# Design review: a nanobody against the von Willebrand factor VWFC domain

The target is the VWFC domain of dog (Canis lupus familiaris) von Willebrand factor.

Target sequence: KVCVHRGTIYPVGQFWEEACDVCTCTDLEDSVMGLRVAQCSQKPCEDNCLSGFTYVLHEGECCGRCL

Starting nanobody, numbered sequentially along the chain: QLQLQESGPGLVKPSETLSLTCTVSGGSISISGYWWGWIRQPPGKGLEWIGDIDQSGTTNYNPSLENRVTISVDTSKNQFSLKLSSVTAADTAVYYCARILITKEGIRHPGVRGQGTLVTVSS

Folding the sequences together gives this model.
Amino acid sequence: KVCVHRGTIYPVGQFWEEACDVCTCTDLEDSVMGLRVAQCSQKPCEDNCLSGFTYVLHEGECCGRCL
Amino acid sequence: QLQLQESGPGLVKPSETLSLTCTVSGGSISISGYWWGWIRQPPGKGLEWIGDIDQSGTTNYNPSLENRVTISVDTSKNQFSLKLSSVTAADTAVYYCARILITKEGIRHPGVRGQGTLVTVSS
Repeated sequence: KVCVHRGTIYPVGQFWEEACDVCTCTDLEDSVMGLRVAQCSQKPCEDNCLSGFTYVLHEGECCGRCL
Repeated sequence: QLQLQESGPGLVKPSETLSLTCTVSGGSISISGYWWGWIRQPPGKGLEWIGDIDQSGTTNYNPSLENRVTISVDTSKNQFSLKLSSVTAADTAVYYCARILITKEGIRHPGVRGQGTLVTVSS
């Protein structure tokens, strides 16, 4: 069971990143002969910092860091 | 700081069970709303989600692996574990434990994760 996404073959359960999106090959059926559906969504970031640390996001980055 | 560390044997014989434990520090597994999971990367291949578990013991497994996977949580030790049965050479990979983040659309991916541990399946 595989997805085809932008010319690349991915097995179900494989995930990858495209710019600031995260993508996965789901087990949902596509209308195309036995293929599965790849889904992408905006990457969530871990922005909850411990006391004494500040979340800092620099221009051009998808996620910041606690500094 | 939330930190995750994998532990377990680096060598497993074919047909046996791969068993790993993840120890979480700097945070608590018992807090609801978080998922704790395992991913792996076979040599030369992409990252594959294996499964995850919440504080109550509710599990989600990669359909391609679900007949061989068991994930357990021990909130009193702040640990969760992976057992993958009936291993073959195809299960050789770097295994990571992670806190699993879920997008608004329900896509699962690792957030904070461990450094990874190589598990080799060999005679």

All structures and binding outcomes here are computed predictions, not laboratory measurements.

## 1. T103S and V112Y

In the starting design, the first baseline, CDR3 residue Thr103 hydrogen-bonds to target Ser41 and touches Pro44, while the binder's Val112 backbone bonds to target Glu46. The mutant ranks about level and is set aside. Ser103 keeps its bond, suggesting the threonine methyl is dispensable, and Tyr112 rests against Glu46 without the backbone bond.

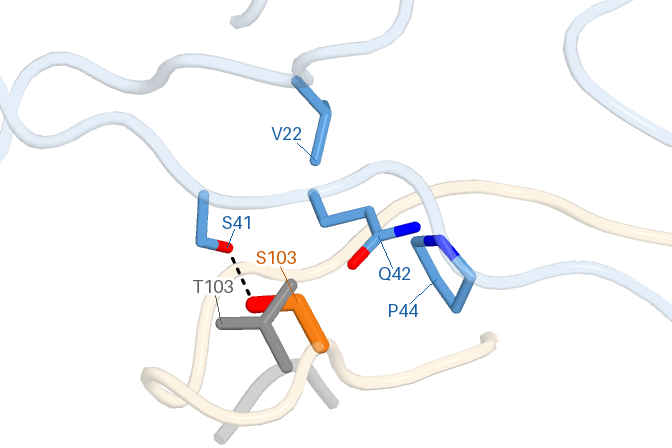
T103S beside target Ser41 and Pro44, with the old side chain gray, the new one orange and target residues blue. Throughout, dashed lines are the polar contacts of just the one model drawn; the discussion ignores those that don't recur across predictions.

## 2. I107V

Ile107 in CDR3 lies across target strand residues Thr24, Gln39, Cys40 and Ser41. Shortening it leaves predicted binding essentially unchanged, and the baseline stays. Valine may preserve enough branched, nonpolar surface, but its placement is uncertain.

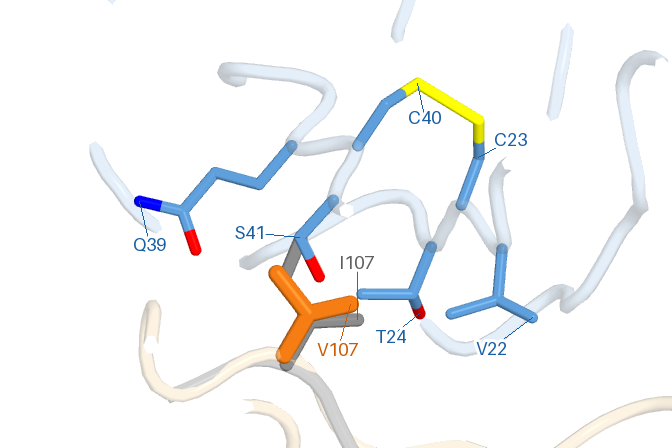
I107V with target Thr24, Gln39, Cys40 and Ser41.

## 3. H109F

His109 in CDR3 contacts target Val22 and Pro44. Phenylalanine ranks about the same and is not adopted. Its ring meets target Phe15, Glu17, Val22 and Lys43, but binder Val112 loses its backbone bond, possibly offsetting the broader packing.

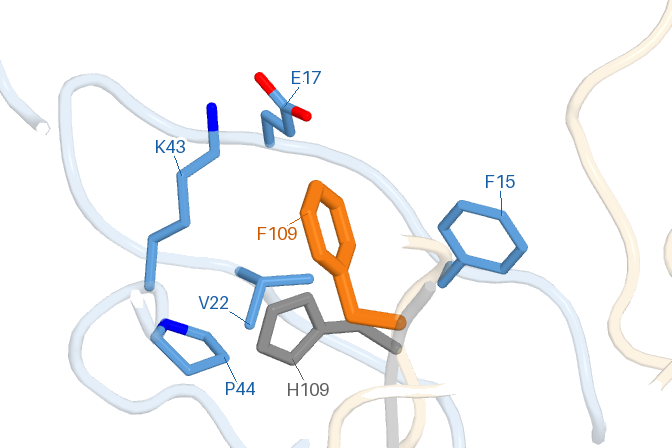
H109F among target Phe15, Glu17, Val22 and Lys43.

## 4. H109I and P110S

This mutant replaces binder His109 and its neighbor Pro110, which leans on target Phe15. The pair is predicted to impair binding and is dropped. No reliable pose emerges; losing proline's rigidity could loosen the loop, but neither change is tested alone.

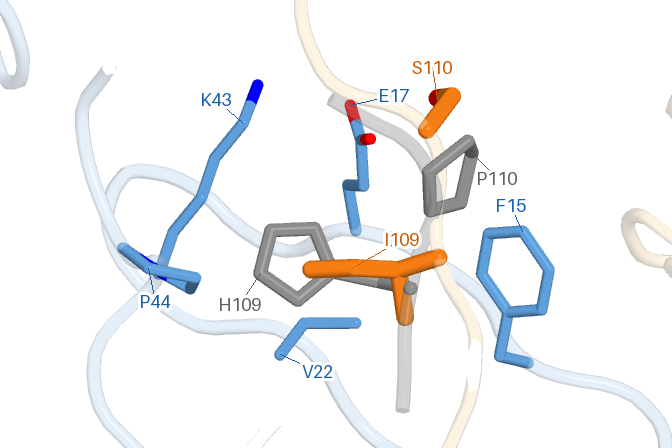
H109I and P110S near target Phe15, Val22 and Pro44.

## 5. V112H

Binder Val112 reaches target Glu46 through a backbone hydrogen bond. Histidine makes no appreciable difference to the ranking, so valine stays. His112 only grazes Glu46, and new packing by binder Ile107 and His109 may compensate.

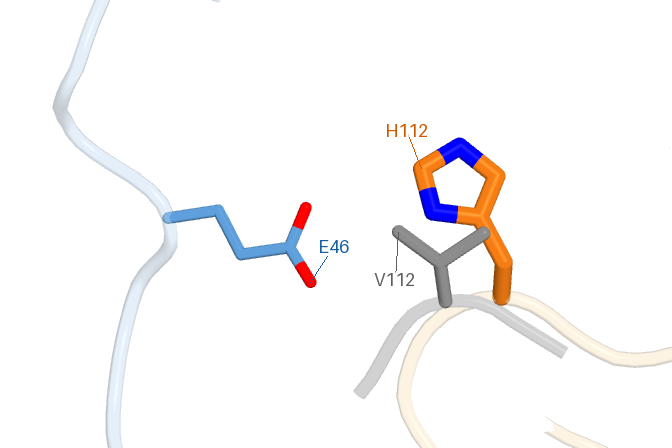
V112H next to target Glu46.

## 6. E105Y and I107S

In CDR3, Glu105 hydrogen-bonds to target Ser41, and Ile107 covers the adjoining strand surface. The mutant is a poorer predicted binder and is discarded. Its contacts cannot be assigned with confidence. Small, polar serine plausibly gives up isoleucine's packing, though the bulky tyrosine could also contribute.

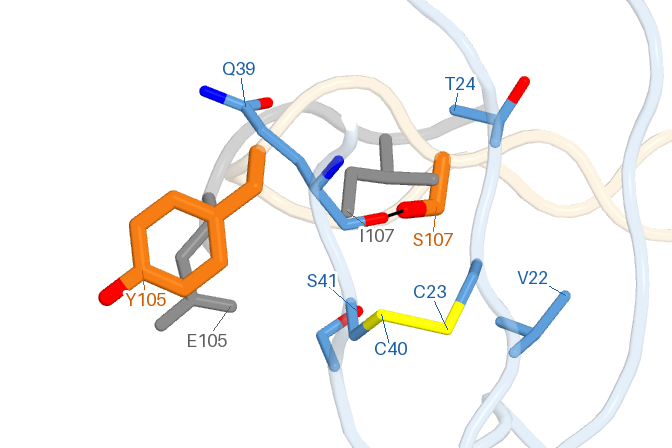
E105Y and I107S with target Thr24, Gln39, Cys40 and Ser41.

## 7. K104N and H109A

Lys104 in CDR3 has no lasting target contact, whereas His109 touches target Val22 and Pro44. Predicted binding holds about steady, leaving the baseline in place. Ala109 still reaches Val22. Binder Trp49 loses its contacts, but binder Gly46 and Pro110 gain backbone bonds to target Gln14 and Lys43, respectively, which may make up for the missing ring.

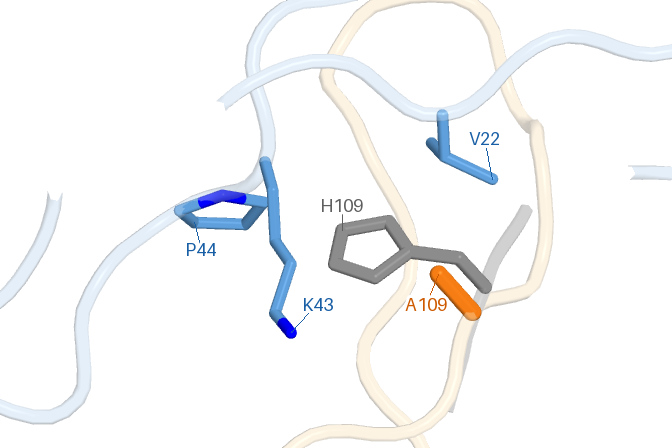
H109A beside target Val22, Lys43 and Pro44.

## 8. L101R and E105S

Leu101 in CDR3 sits against target Pro44 and Glu46, and binder Glu105 bonds to target Ser41. This combination ranks lower and is not kept. Without a dependable pose the cause is open, though charged arginine may suit the proline surface less well than leucine, even with an acid nearby.

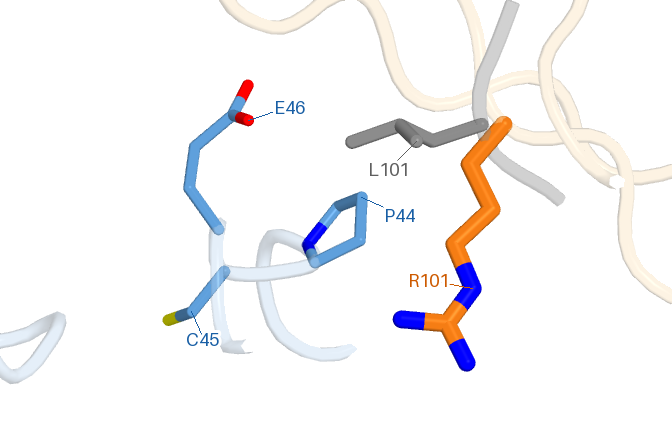
L101R with target Pro44, Cys45 and Glu46.

## 9. T103H and G111N

Binder Thr103 engages target Ser41 and Pro44, while Gly111, also in CDR3, just brushes target Glu46. Together the changes are predicted to diminish binding, and both are dropped. The pose is unresolved, but either larger side chain could crowd the loop against the target.

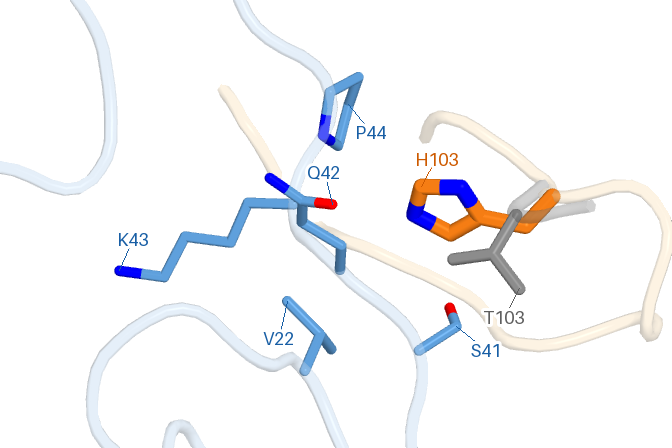
T103H near target Ser41, Gln42 and Pro44.

## 10. I107T and H109M

Between them, binder Ile107 and His109 cover a target patch that includes Val22, Thr24, Cys40 and Pro44. The mutant ranks worse, so both residues stay. No trustworthy pose is available. Threonine's polarity is a plausible cause, echoing the serine mutant at 107, although each comes with a second change.

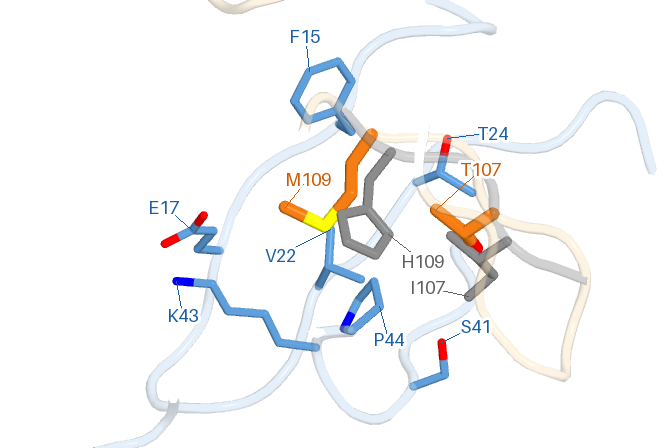
I107T and H109M with target Val22, Thr24, Ser41 and Pro44.

## 11. E105D and I107V

Binder Glu105 and Ile107, both touching target Ser41, each lose a carbon. The result ranks alongside the baseline and does not replace it. The geometry is uncertain, but keeping the charge at one position and the nonpolar character at the other may explain the tolerance.

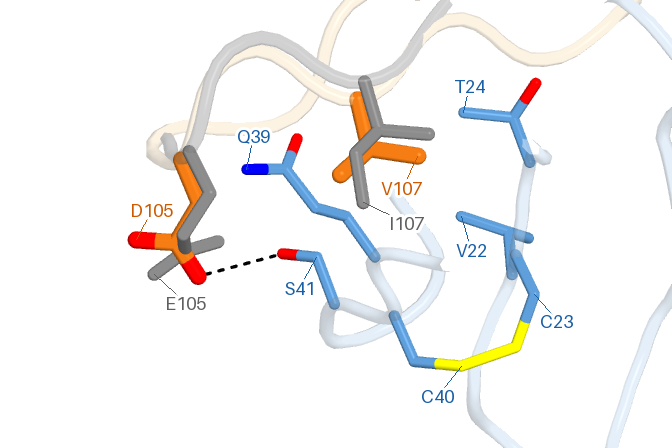
E105D and I107V beside target Thr24, Gln39, Cys40 and Ser41.

## 12. H109Y and V112Y

Tyrosines replace binder His109, which touches target Val22 and Pro44, and binder Val112, whose backbone bonds to target Glu46. The pair is predicted to boost binding and becomes the baseline.

Tyr109 retains histidine's partners, reaches target Lys43 and hydrogen-bonds to target Glu17, while Tyr112 lies against Glu46. The pose shifts, costing binder Trp49 its contacts and Thr103 its hydrogen bond. Since phenylalanine at 109 and the earlier mutant carrying V112Y are both neutral, the Tyr109 hydroxyl is a plausible contributor, though its effect is not isolated.

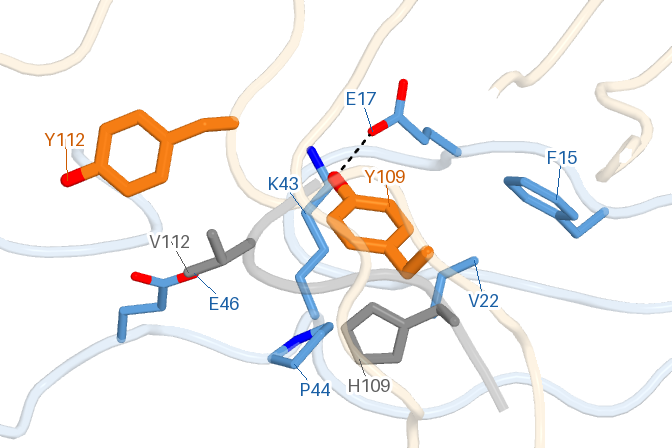
H109Y and V112Y among target Glu17, Val22, Lys43, Pro44 and Glu46.

## 13. Y34S and Y112V

Tyr34 in CDR1 has no persistent target contact, and binder Tyr112, resting on target Glu46, reverts to valine. This mutant ranks higher, and both changes carry forward.

Val112 recovers its backbone bond to Glu46. In the framework, Trp49 regains its backbone bond to target Gly13 and its contact with Phe15, and Pro63 again meets target Asp27. Valine may let the nanobody settle back while keeping Tyr109. Ser34 makes no steady contact, but an indirect effect remains possible.

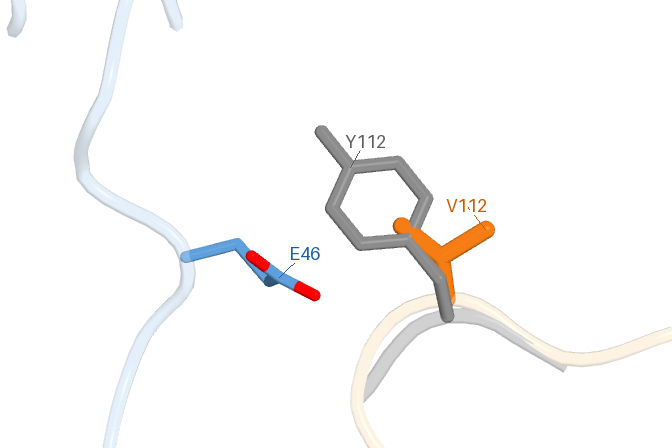
Y112V at target Glu46, with the old binder laid onto the new pose.

## 14. T103S

In this baseline, binder Thr103 again bonds to target Ser41 and touches Pro44. Serine alone is predicted to improve binding and is retained. It preserves the bond and the Pro44 contact, while binder Ile107 trades target Ser41 for Cys23. Removing the methyl may let the loop seat more comfortably. The same change is neutral alongside V112Y in the first mutant, so its value appears to depend on context.

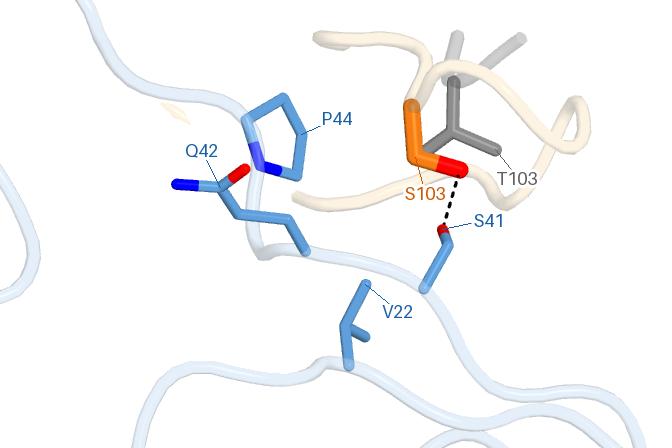
T103S with target Val22, Ser41, Gln42 and Pro44.

## 15. S34D and E105K

Binder Ser34 has no regular partner on the target, and Glu105 now touches target Ser41 without a hydrogen bond. The mutant is a better predicted binder and takes over as the baseline. Lys105 bonds to the backbone of target Cys40, and binder Ile107 regains Ser41. Lysine can donate a hydrogen bond to a backbone carbonyl, as glutamate cannot, which may explain the gain. Asp34 forms no stable contact, yet its share cannot be separated.

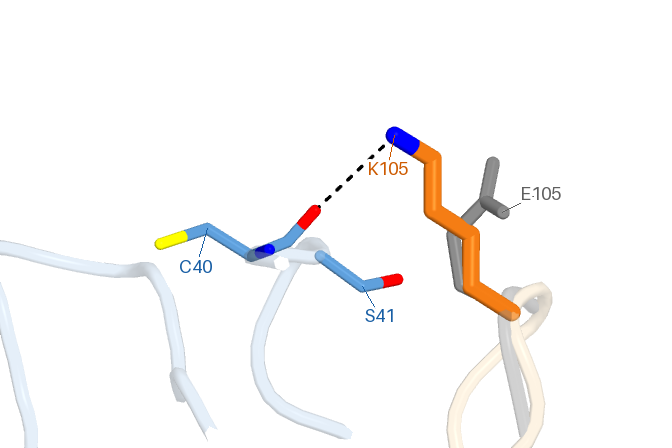
E105K beside target Cys40 and Ser41.

## 16. K104H

Binder Lys104 only skims target Ser41. With histidine the ranking hardly moves, and lysine stays. His104 makes fuller contact with Ser41 as binder Ile107 loses it, which suggests an even exchange.

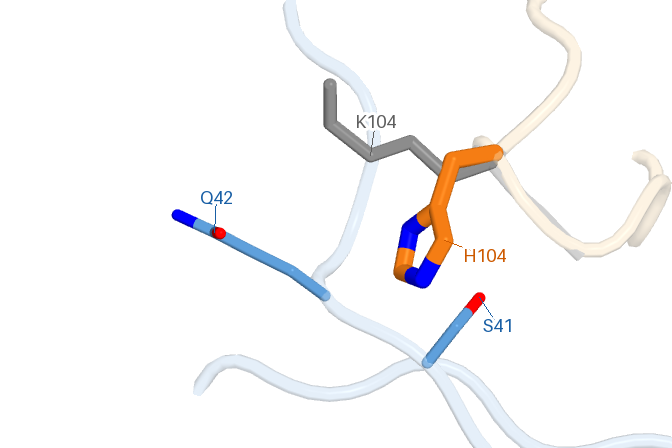
K104H near target Ser41 and Gln42.

## 17. K104Y and R108M

In CDR3, Lys104 and Arg108 make glancing contact with target Ser41 and Phe15, respectively. Replacing both is predicted to diminish binding, so the baseline stands. Tyr104 and Met108 pack more fully against those partners, but binder Lys105 loses its bond to target Cys40, and binder Ser103 and Ile107 release target Pro44 and Cys23. The new packing seems to come at the expense of the loop's existing fit.

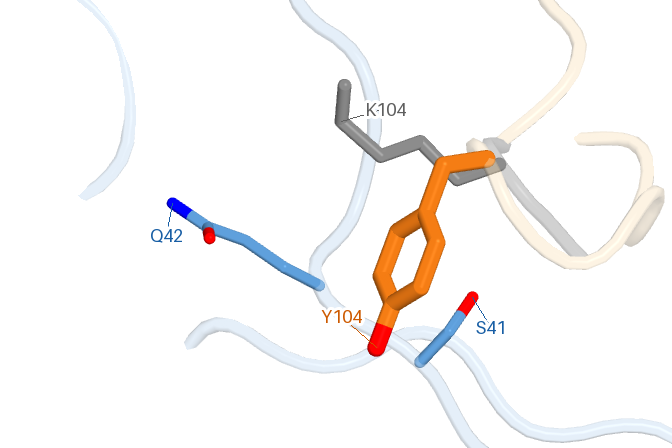
K104Y with target Ser41 and Gln42.

## The resulting design and what this target wants

The best design is mutant 15, which carries Y34D, T103S, E105K and H109Y relative to the start. It ranks far higher than the starting nanobody, and its interface is predicted with confidence.

Final sequence: QLQLQESGPGLVKPSETLSLTCTVSGGSISISGDWWGWIRQPPGKGLEWIGDIDQSGTTNYNPSLENRVTISVDTSKNQFSLKLSSVTAADTAVYYCARILISKKGIRYPGVRGQGTLVTVSS

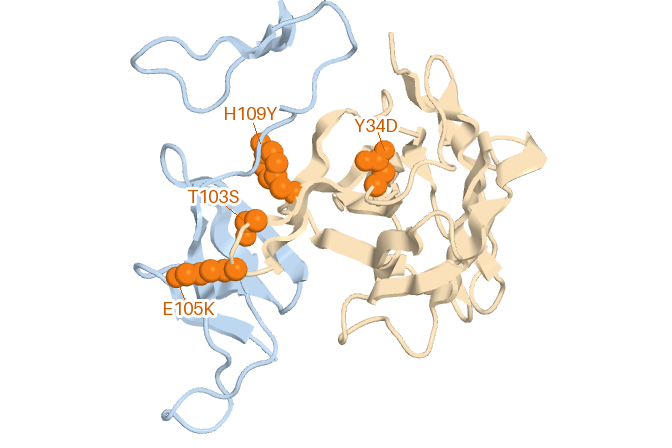
The final complex, with the target pale blue, the binder pale orange and side chains that differ from the start as orange spheres.

The predictions favor a binder that uses both framework and CDR3. Binder Ile39, Leu47, Trp49 and Pro110 gather around target Phe15, with backbone bonds from Leu47 and Trp49, and binder Arg99 forms a salt bridge with target Glu46. Apart from Pro110, these positions are never varied, so their preferences are untested.

Along CDR3, the predictions favor a small hydroxyl side chain at 103 for target Ser41, and a branched, nonpolar one at 107 for the target's strands. The best design also has lysine at 105 for the target Cys40 backbone, tyrosine at 109 for target Glu17 and Val22, and leucine at 101 and valine at 112 beside target Glu46. Support for those choices, and for binder Asp34, comes mostly from paired changes.

The predictions disfavor mutants with a polar residue at 107, arginine at 101, added bulk at 103 and 111, H109I with P110S, or K104Y with R108M. Each warning rests on double mutants, so individual blame is uncertain. Added contacts are best judged by whether the rest of the loop keeps its own.